Nanobody variants against the Buchnera aphidicola ribonuclease P protein

The nanobody covered a helix, several strands and adjoining loops of the ribonuclease P protein component from Buchnera aphidicola, a surface where hydrophobic side chains lie among basic ones. All structures and effects described here were computed, and none was measured in an experiment.

Target sequence: MNKICLFFFTEEFRLSKAVHFNFVFTKPFRVKISEIILLGRYNSLKNSRIGISISKKNIKYAHERNRLKRVIRETFRVSKCRMIGIDFIIIVTKNAVKINSSIFREKLNRLWLNVFKKKIFYQ

Starting nanobody: QVQLQESGGGLVQPGGSLRLSCAASGDTSNIVVVGWYRQAPGHQRELVAVKIIYGMTNYTESVKGRFTISRDNARKMVYLQMNSLKPEDTAVYYCNALDAGGDDDDDEGYDYWGQGTQVTVSS

Backbone model:
């Protein structure tokens, strides 16, 4: 709703420090599709945060890795998962090379919706 | 299916070193994260080291600079080199591997754990 807060919170929604990645790795829940493994853990904040791992071995060109990161961040930003207080680590598998961006975006939108439903109704 | 077996634990004096090994057997082609966790009596299991395959490597703060996780893909081995050991490092150490799985998997995710190896640091 408040668009000014979106600009101000881009770094606030990014999982960037090793200690925050380690927090998730210690006791994550998992959701996976063939292109993405999502790890998550409640952080006790209002907002969710996202960290993205894309292997240079699987996706050689930096502009492609950056494009995939952008799609992931864009779908997250408009999803209901943004404000449920979960730290997410998104691991892009080699299978993401096999699908185009339109299919990748559709799968991500479905993934975020499924995560939201699962966590809202069972927590 | 993947099976994990740890070895290399034992009794060591403070300041000493140990190298833990984790042998993987079975189909490891879809393993995307490997890690070492530890659990001391009366404590929750905690992360020690985690490596996303071809991606980030993180350590819990108390072992950073002293412990190193590494892999040998050809031998299907994961290692934890532990230097400058302290009594606080005494625990059962567990190897962990996260499997991305195949194309269609609707469970919560899938990970493998070894049975653990005891490390005791005492004078």
């Amino acid at each position: 709703m408040n668009k000014i807060c979106l600009f101000f919170f881009t770094e606030e929604f990014r999982l960037s420090k090793a200690v925050h990645f380690n927090f998730v790795f210690t006791k994550p829940f998992r959701v996976k599709i063939s292109e993405i493994i999502l790890l998550g853990r409640y952080n006790s904040l209002k907002n969710s945060r996202i960290g993205i791992s894309i292997s240079k071995k699987n996706i050689k060109y930096a502009h492609e890795r950056n494009r995939l990161k952008r799609v992931i961040r864009e779908t997250f930003r408009v999803s209901k998962c943004r404000m449920i207080g979960i730290d997410f680590i998104i691991i892009v598998t080699k299978n993401a090379v096999k699908i185009n961006s339109s299919i990748f975006r559709e799968k991500l939108n479905r993934l975020w919706l499924n995560v939201f439903k699962k966590k809202i109704f069972y927590q | 299916q993947v099976q994990l077996q740890e070895s290399g634990g034992g009794l060591v004096q403070p300041g000493g070193s140990l190298r833990l090994s984790c042998a993987a057997s079975g189909d490891t082609s879809n393993i995307v994260v490997v890690g070492w966790y530890r659990q001391a009596p009366g404590h929750q299991r905690e992360l020690v080291a985690v490596k996303i395959i071809y991606g980030m490597t993180n350590y819990t703060e108390s072992v950073k600079g002293r412990f190193t996780i590494s892999r040998d893909n050809a031998r299907k081995m994961v290692y934890l080199q532990m230097n400058s050991l302290k009594p606080e490092d005494t625990a059962v150490y567990y190897c962990n591997a996260l499997d991305a799985g195949g194309d269609d998997d609707d469970d919560e995710g899938y990970d493998y754990w070894g049975q653990g190896t005891q490390v005791t640091v005492s004078s």

Residues are numbered sequentially along each chain, not by an antibody scheme. At the start, the binder's framework and CDR2 covered target Phe21, Asn22 and Phe25 on the helix, while CDR3 reached target Arg30, Lys32, Ile37 and Leu39 on the strands. All substitutions were in the binder. Each variant was made from and compared with the reference, the best design up to that point.

1. Y110I replaced a CDR3 tyrosine that grazed target Arg30. Predicted affinity fell sharply, and the starting design remained the reference. The variant could not be placed confidently on the target. So faint a contact does not explain the loss, though the ring may have supported the shape of CDR3.

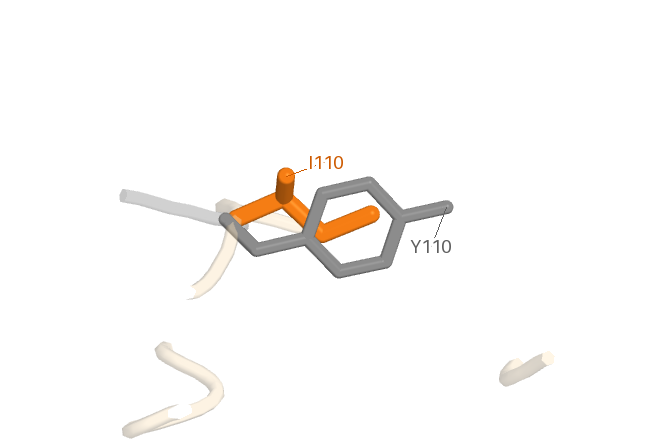
Y110I is laid onto the earlier pose, with the old side chain gray and the new one orange; target residues, blue in close-ups, are too distant to appear here. These views use one predicted model apiece and draw its polar contacts as dashes; the text counts only contacts that most of the models share.

2. Y59I and A100D changed CDR2 and CDR3 together. The backbone of Tyr59 had hydrogen-bonded to target Asn22, and that of Ala100 to target Lys32, with the alanine also resting on target Ile37. This was a much poorer predicted binder and was dropped. No reliable pose emerged. A charge beside hydrophobic Ile37 may have been costly, but neither substitution was tested alone.

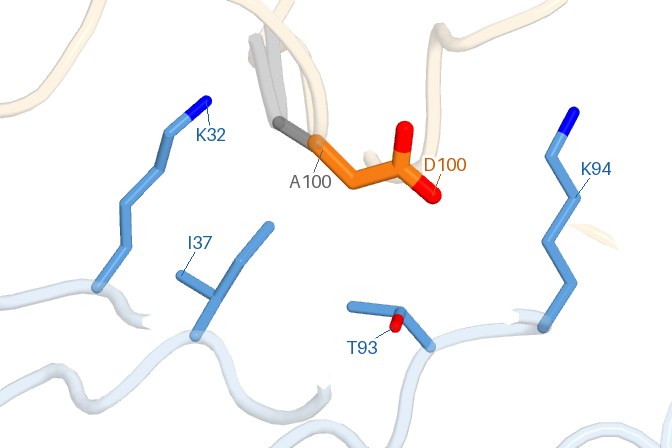
A100D is shown with target Lys32, Ile37, Thr93 and Lys94.

3. Y110F removed the hydroxyl from the tyrosine that brushed target Arg30. Computed binding went up, and the variant became the reference. Phe110 touched that arginine just as lightly, so contacts do not explain the gain. Taken with Y110I, the result suggests that the position suited an aromatic ring and had no need of the hydroxyl.

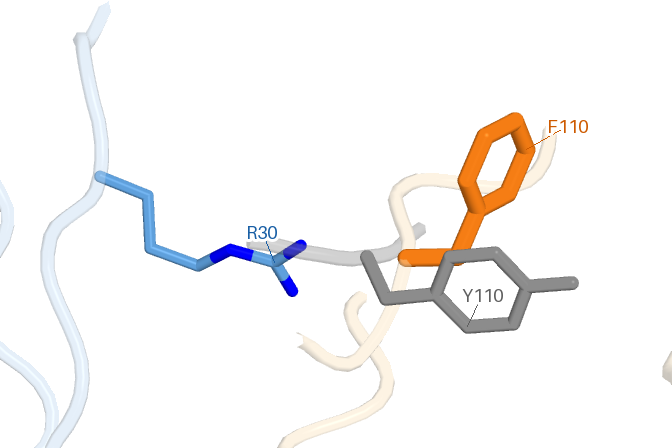
Y110F is shown beside target Arg30.

4. I53E, D103I and D105H came together. In CDR2, Ile53 had skimmed target Ser55. In CDR3, Asp103 had hydrogen-bonded to target Ser34 and Asn95, while Asp105 bonded to the Ser34 backbone, formed a salt bridge with target Lys107 and lay near target Glu35. Predicted binding was improved, and all three were kept. Glu53 and Ile103 made only marginal contacts, but His105 paired backbone to backbone with target Lys32, which also bonded to the backbone of binder Gly101. Binder Ala100 left target Ile37, and binder Glu108 lost a bond to target Arg30. Relief of repulsion from Glu35 and a resettled loop may have helped, though no single substitution can be credited.

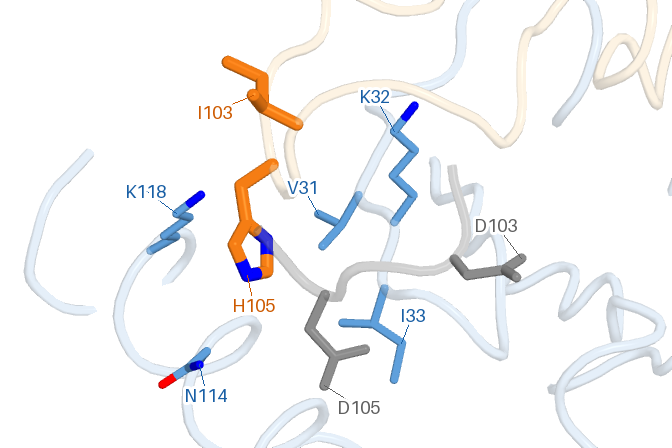
D105H and D103I are shown with target Val31, Lys32, Ile33, Asn114 and Lys118, the old binder laid onto the new pose.

5. G101D and H105W altered CDR3 residues whose backbones bonded to target Lys32. Predicted affinity rose, and both were carried forward. Asp101 kept its backbone bond, and Trp105 lay against target Phe29, Val31, Val115, Lys118 and Lys119. Binder Ile52 and Ile103 gained packing on target Ser53 and Ile33 respectively, and binder Asp104 formed a salt bridge with target Arg30. Covering nonpolar surface plausibly helped, as might the extra negative charge near a basic target.

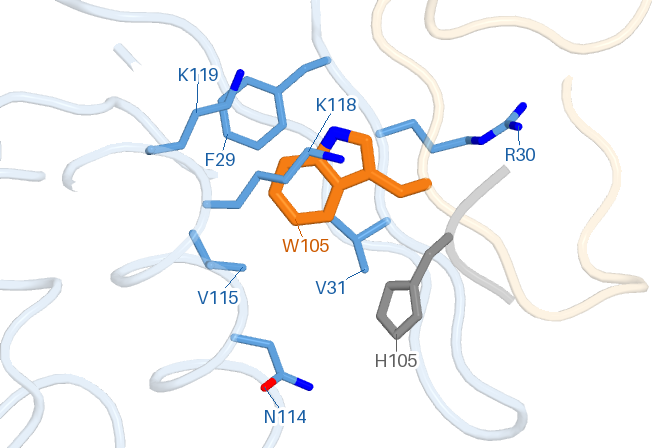
H105W is shown among target Phe29, Arg30, Val31, Asn114, Val115, Lys118 and Lys119.

6. D104W replaced the aspartate that bridged to target Arg30 and met target Lys32 through packing and a backbone bond. The predicted effect was strongly negative, so Asp104 stayed. Tryptophan kept the backbone bond and leaned on Arg30, but the salt bridge was gone, as was the contact of binder Ile52 with target Ser53. Packing apparently could not replace the charge pair.

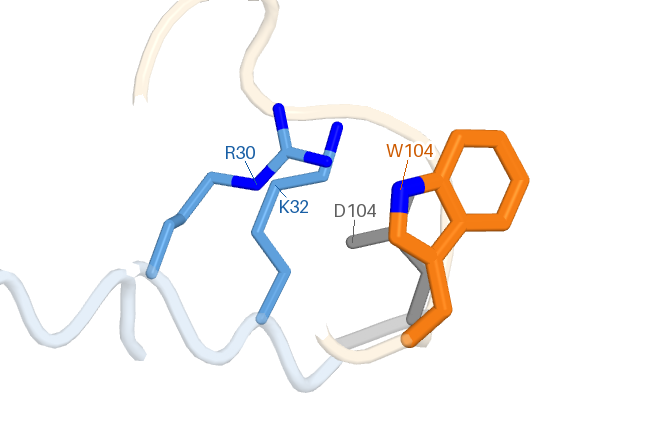
D104W is shown with target Arg30 and Lys32.

7. W105D and F110I exchanged the tryptophan on the patch around target Val31 and the phenylalanine that by then rested on target Pro28. Computed binding went down steeply, and neither was kept. The pose was too uncertain to read. A carboxylate probably suited the nonpolar patch badly, and isoleucine at binder position 110 had already fared poorly alone.

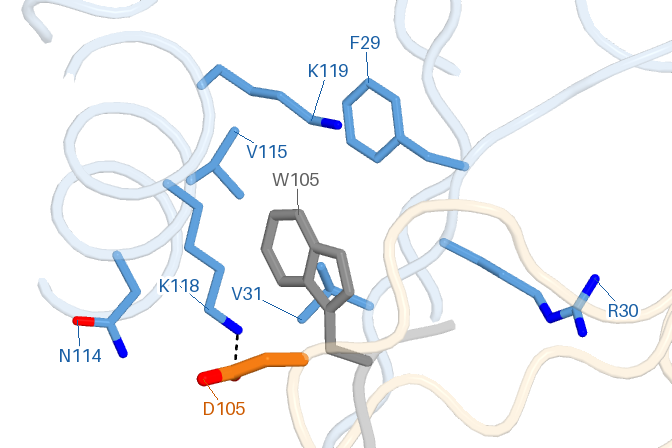
W105D is shown with target residues including Phe29, Val31, Val115, Lys118 and Lys119.

8. Y59H and D111E changed the CDR2 tyrosine whose backbone bonded to target Asn22 and the CDR3 aspartate that bridged target Arg30 and Lys32. Predicted binding was greatly reduced, and the reference stood. His59 kept the backbone bond, but Glu111 paired only with Arg30. Despite some new contacts elsewhere, binder Asp104 lost its salt bridge and binder Asp99 its bond to Lys32. The longer acid may have upset this charged network, although the histidine could also have contributed.

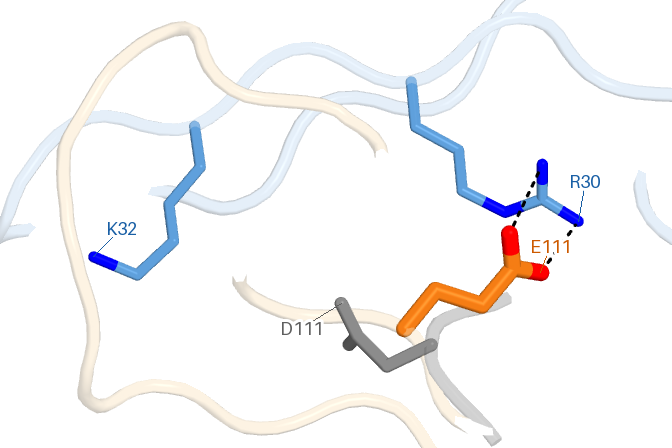
D111E is shown with target Arg30 and Lys32.

9. V50L enlarged a CDR2 valine that sat against target Phe25. The variant was a far poorer predicted binder and was set aside. It had no dependable pose, which suggests that the space against the target's ring was too tight for leucine.

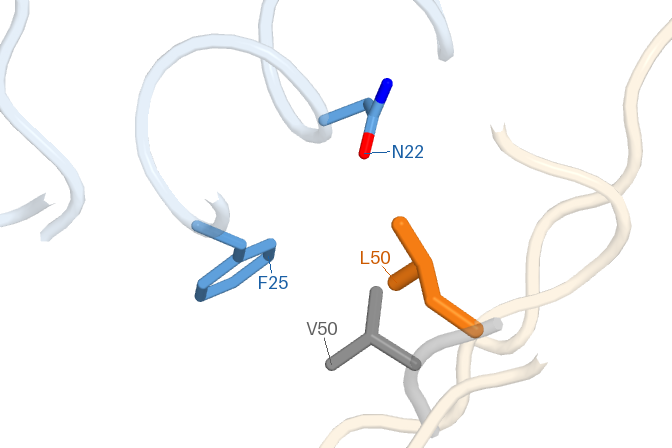
V50L is shown with target Asn22 and Phe25.

10. W105V shrank the side chain spanning target Phe29, Val31, Val115, Lys118 and Lys119. The predicted effect was positive, making this the reference. Val105 packed only against target Val31 and Lys118, and binder Ile52 left target Ser53. Reduced contact does not itself explain a gain; perhaps a compact hydrophobic residue covered enough of the patch while fitting the loop more easily.

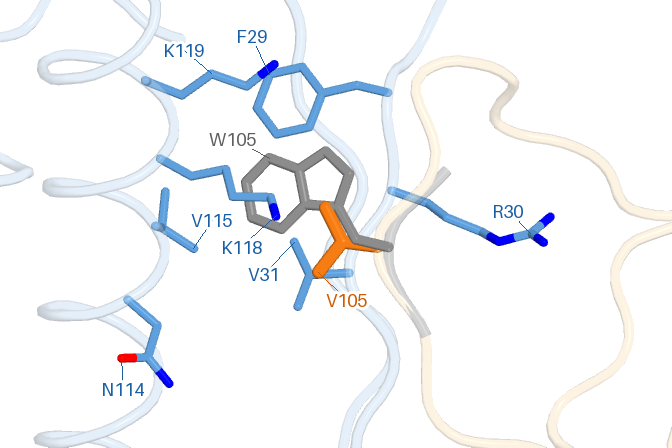
W105V is shown with target residues including Phe29, Val31, Val115, Lys118 and Lys119.

11. I52F, N58H and F110L were combined. Ile52 had packed against target Phe25, Asn58 had touched target Ala18 and hydrogen-bonded to target Asn22, and Phe110 had covered target Pro28. Predicted affinity fell a long way, and none was retained. No trustworthy placement was found. Crowding at the target helix and loss of the CDR3 ring are both possible causes.

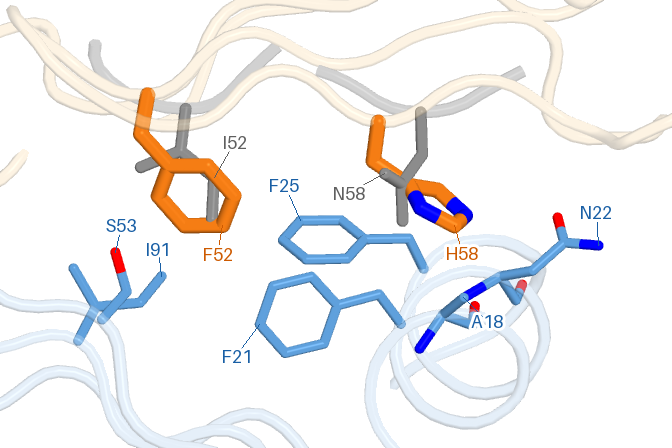
N58H and I52F are shown with target Ala18, Phe21, Asn22, Phe25, Ser53 and Ile91.

12. L98Y, G102D and F110E all lay in CDR3. Leu98 had nestled against target Ile37 and Leu39, Gly102 had grazed target Lys32 and Ile33, and Phe110 had lain on target Pro28. Computed binding went far down, leaving the reference as it was. The complex could not be modelled with confidence. More polar groups at these hydrophobic contacts, or lost glycine flexibility, may have outweighed any attraction from the added acids.

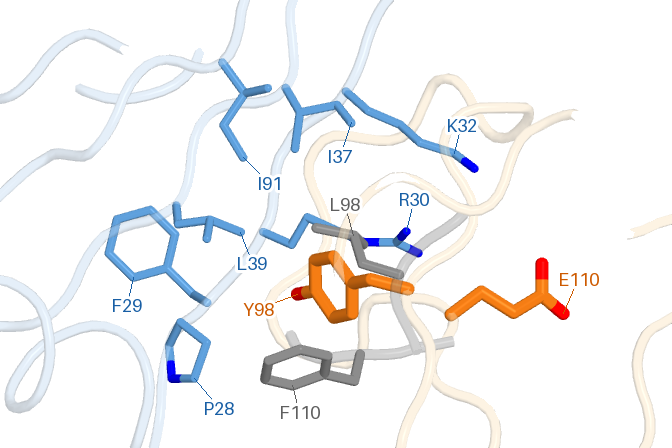
L98Y and F110E are shown with target Pro28, Phe29, Arg30, Lys32, Ile37, Leu39 and Ile91.

13. L98F changed only the leucine on target Ile37 and Leu39. Predicted binding was much reduced, and the leucine stayed. Phe98 reached Leu39 alone. CDR2 gained some packing, but binder Tyr37 no longer packed against target Phe25, nor binder Asp104 against target Lys32, and binder Tyr54 lost its hydrogen bond to target Lys57. The larger ring seems to have shifted the wider interface.

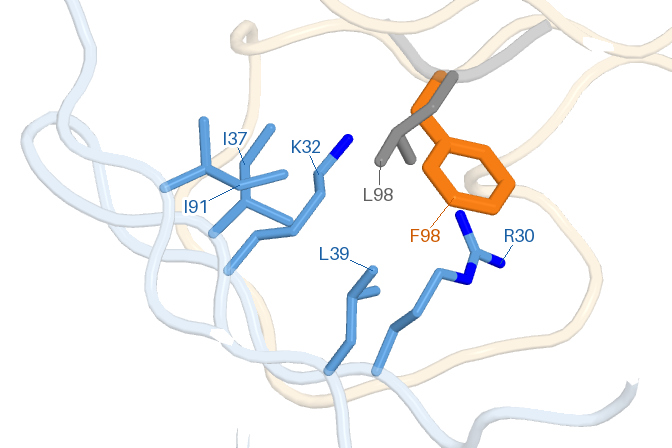
L98F is shown with target Arg30, Lys32, Ile37, Leu39 and Ile91.

14. N58A and D104Y replaced the asparagine on target Ala18 and Asn22 and the aspartate on target Arg30 and Lys32. The result was a much poorer predicted binder, which was not kept. Ala58 scarcely reached its neighbours, and Tyr104 offered packing and the backbone bond but no salt bridge. Some packing appeared elsewhere, while binder Tyr37 and Tyr54 lost contacts. Removing either polar side-chain interaction could account for the decline.

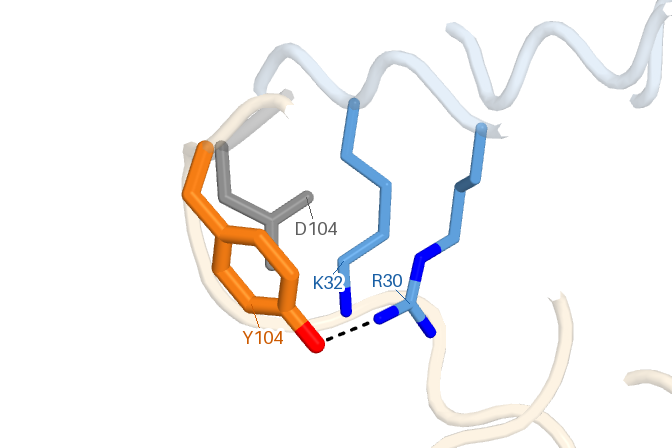
D104Y is shown with target Arg30 and Lys32.

15. D104E and V105D lengthened the acid paired with target Arg30 and put a charge where valine met target Val31 and Lys118. Predicted affinity fell heavily, and both were discarded. Glu104 held no stable contact, Asp105 only skimmed the target, and binder Asp106 and Asp107 lost their salt bridges to target Arg30 and Lys119 respectively. Negative charge evidently did not suffice; the loop probably needed the short acid, the hydrophobic neighbour, or both.

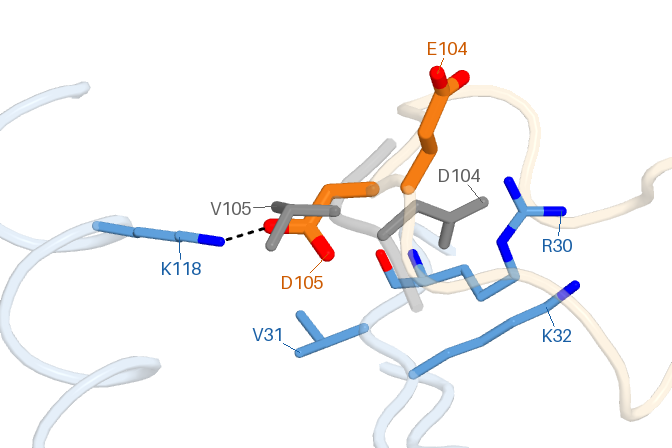
V105D and D104E are shown with target Arg30, Val31, Lys32 and Lys118.

The best design was variant 10, which differed from the start by I53E, G101D, D103I, D105V and Y110F. It was a far better predicted binder than the starting nanobody, with a confidently modelled interface.

Final nanobody: QVQLQESGGGLVQPGGSLRLSCAASGDTSNIVVVGWYRQAPGHQRELVAVKIEYGMTNYTESVKGRFTISRDNARKMVYLQMNSLKPEDTAVYYCNALDADGIDVDDEGFDYWGQGTQVTVSS

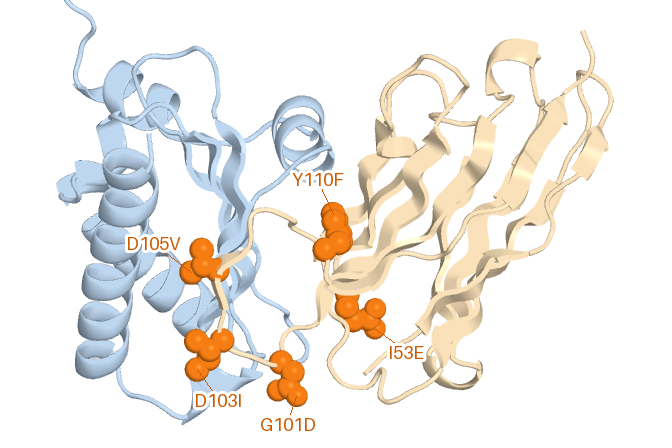
The whole final complex is shown with the target pale blue, the binder pale orange and the side chains that differ from the start as orange spheres.

At the target helix, the predictions favored the original binder residues: Tyr37, Val50 and Ile52 around target Phe25, Met56 on target Phe21, and Asn58 hydrogen-bonded to target Asn22. In CDR3 they favored leucine at 98 against target Ile37 and Leu39, a compact hydrophobic residue at 105 on target Val31 and Lys118, and phenylalanine at 110 on target Pro28. Short acids at binder positions 104, 106 and 111 paired with target Arg30, the last also with Lys32, while backbone hydrogen bonds held the loop along that strand. The predictions disfavored extra bulk at binder positions 50 and 98, an aromatic residue at 104 and isoleucine at 110. Less certainly, since the evidence came from combined substitutions, they also disfavored longer acids at 104 and 111 and a negative charge at 105.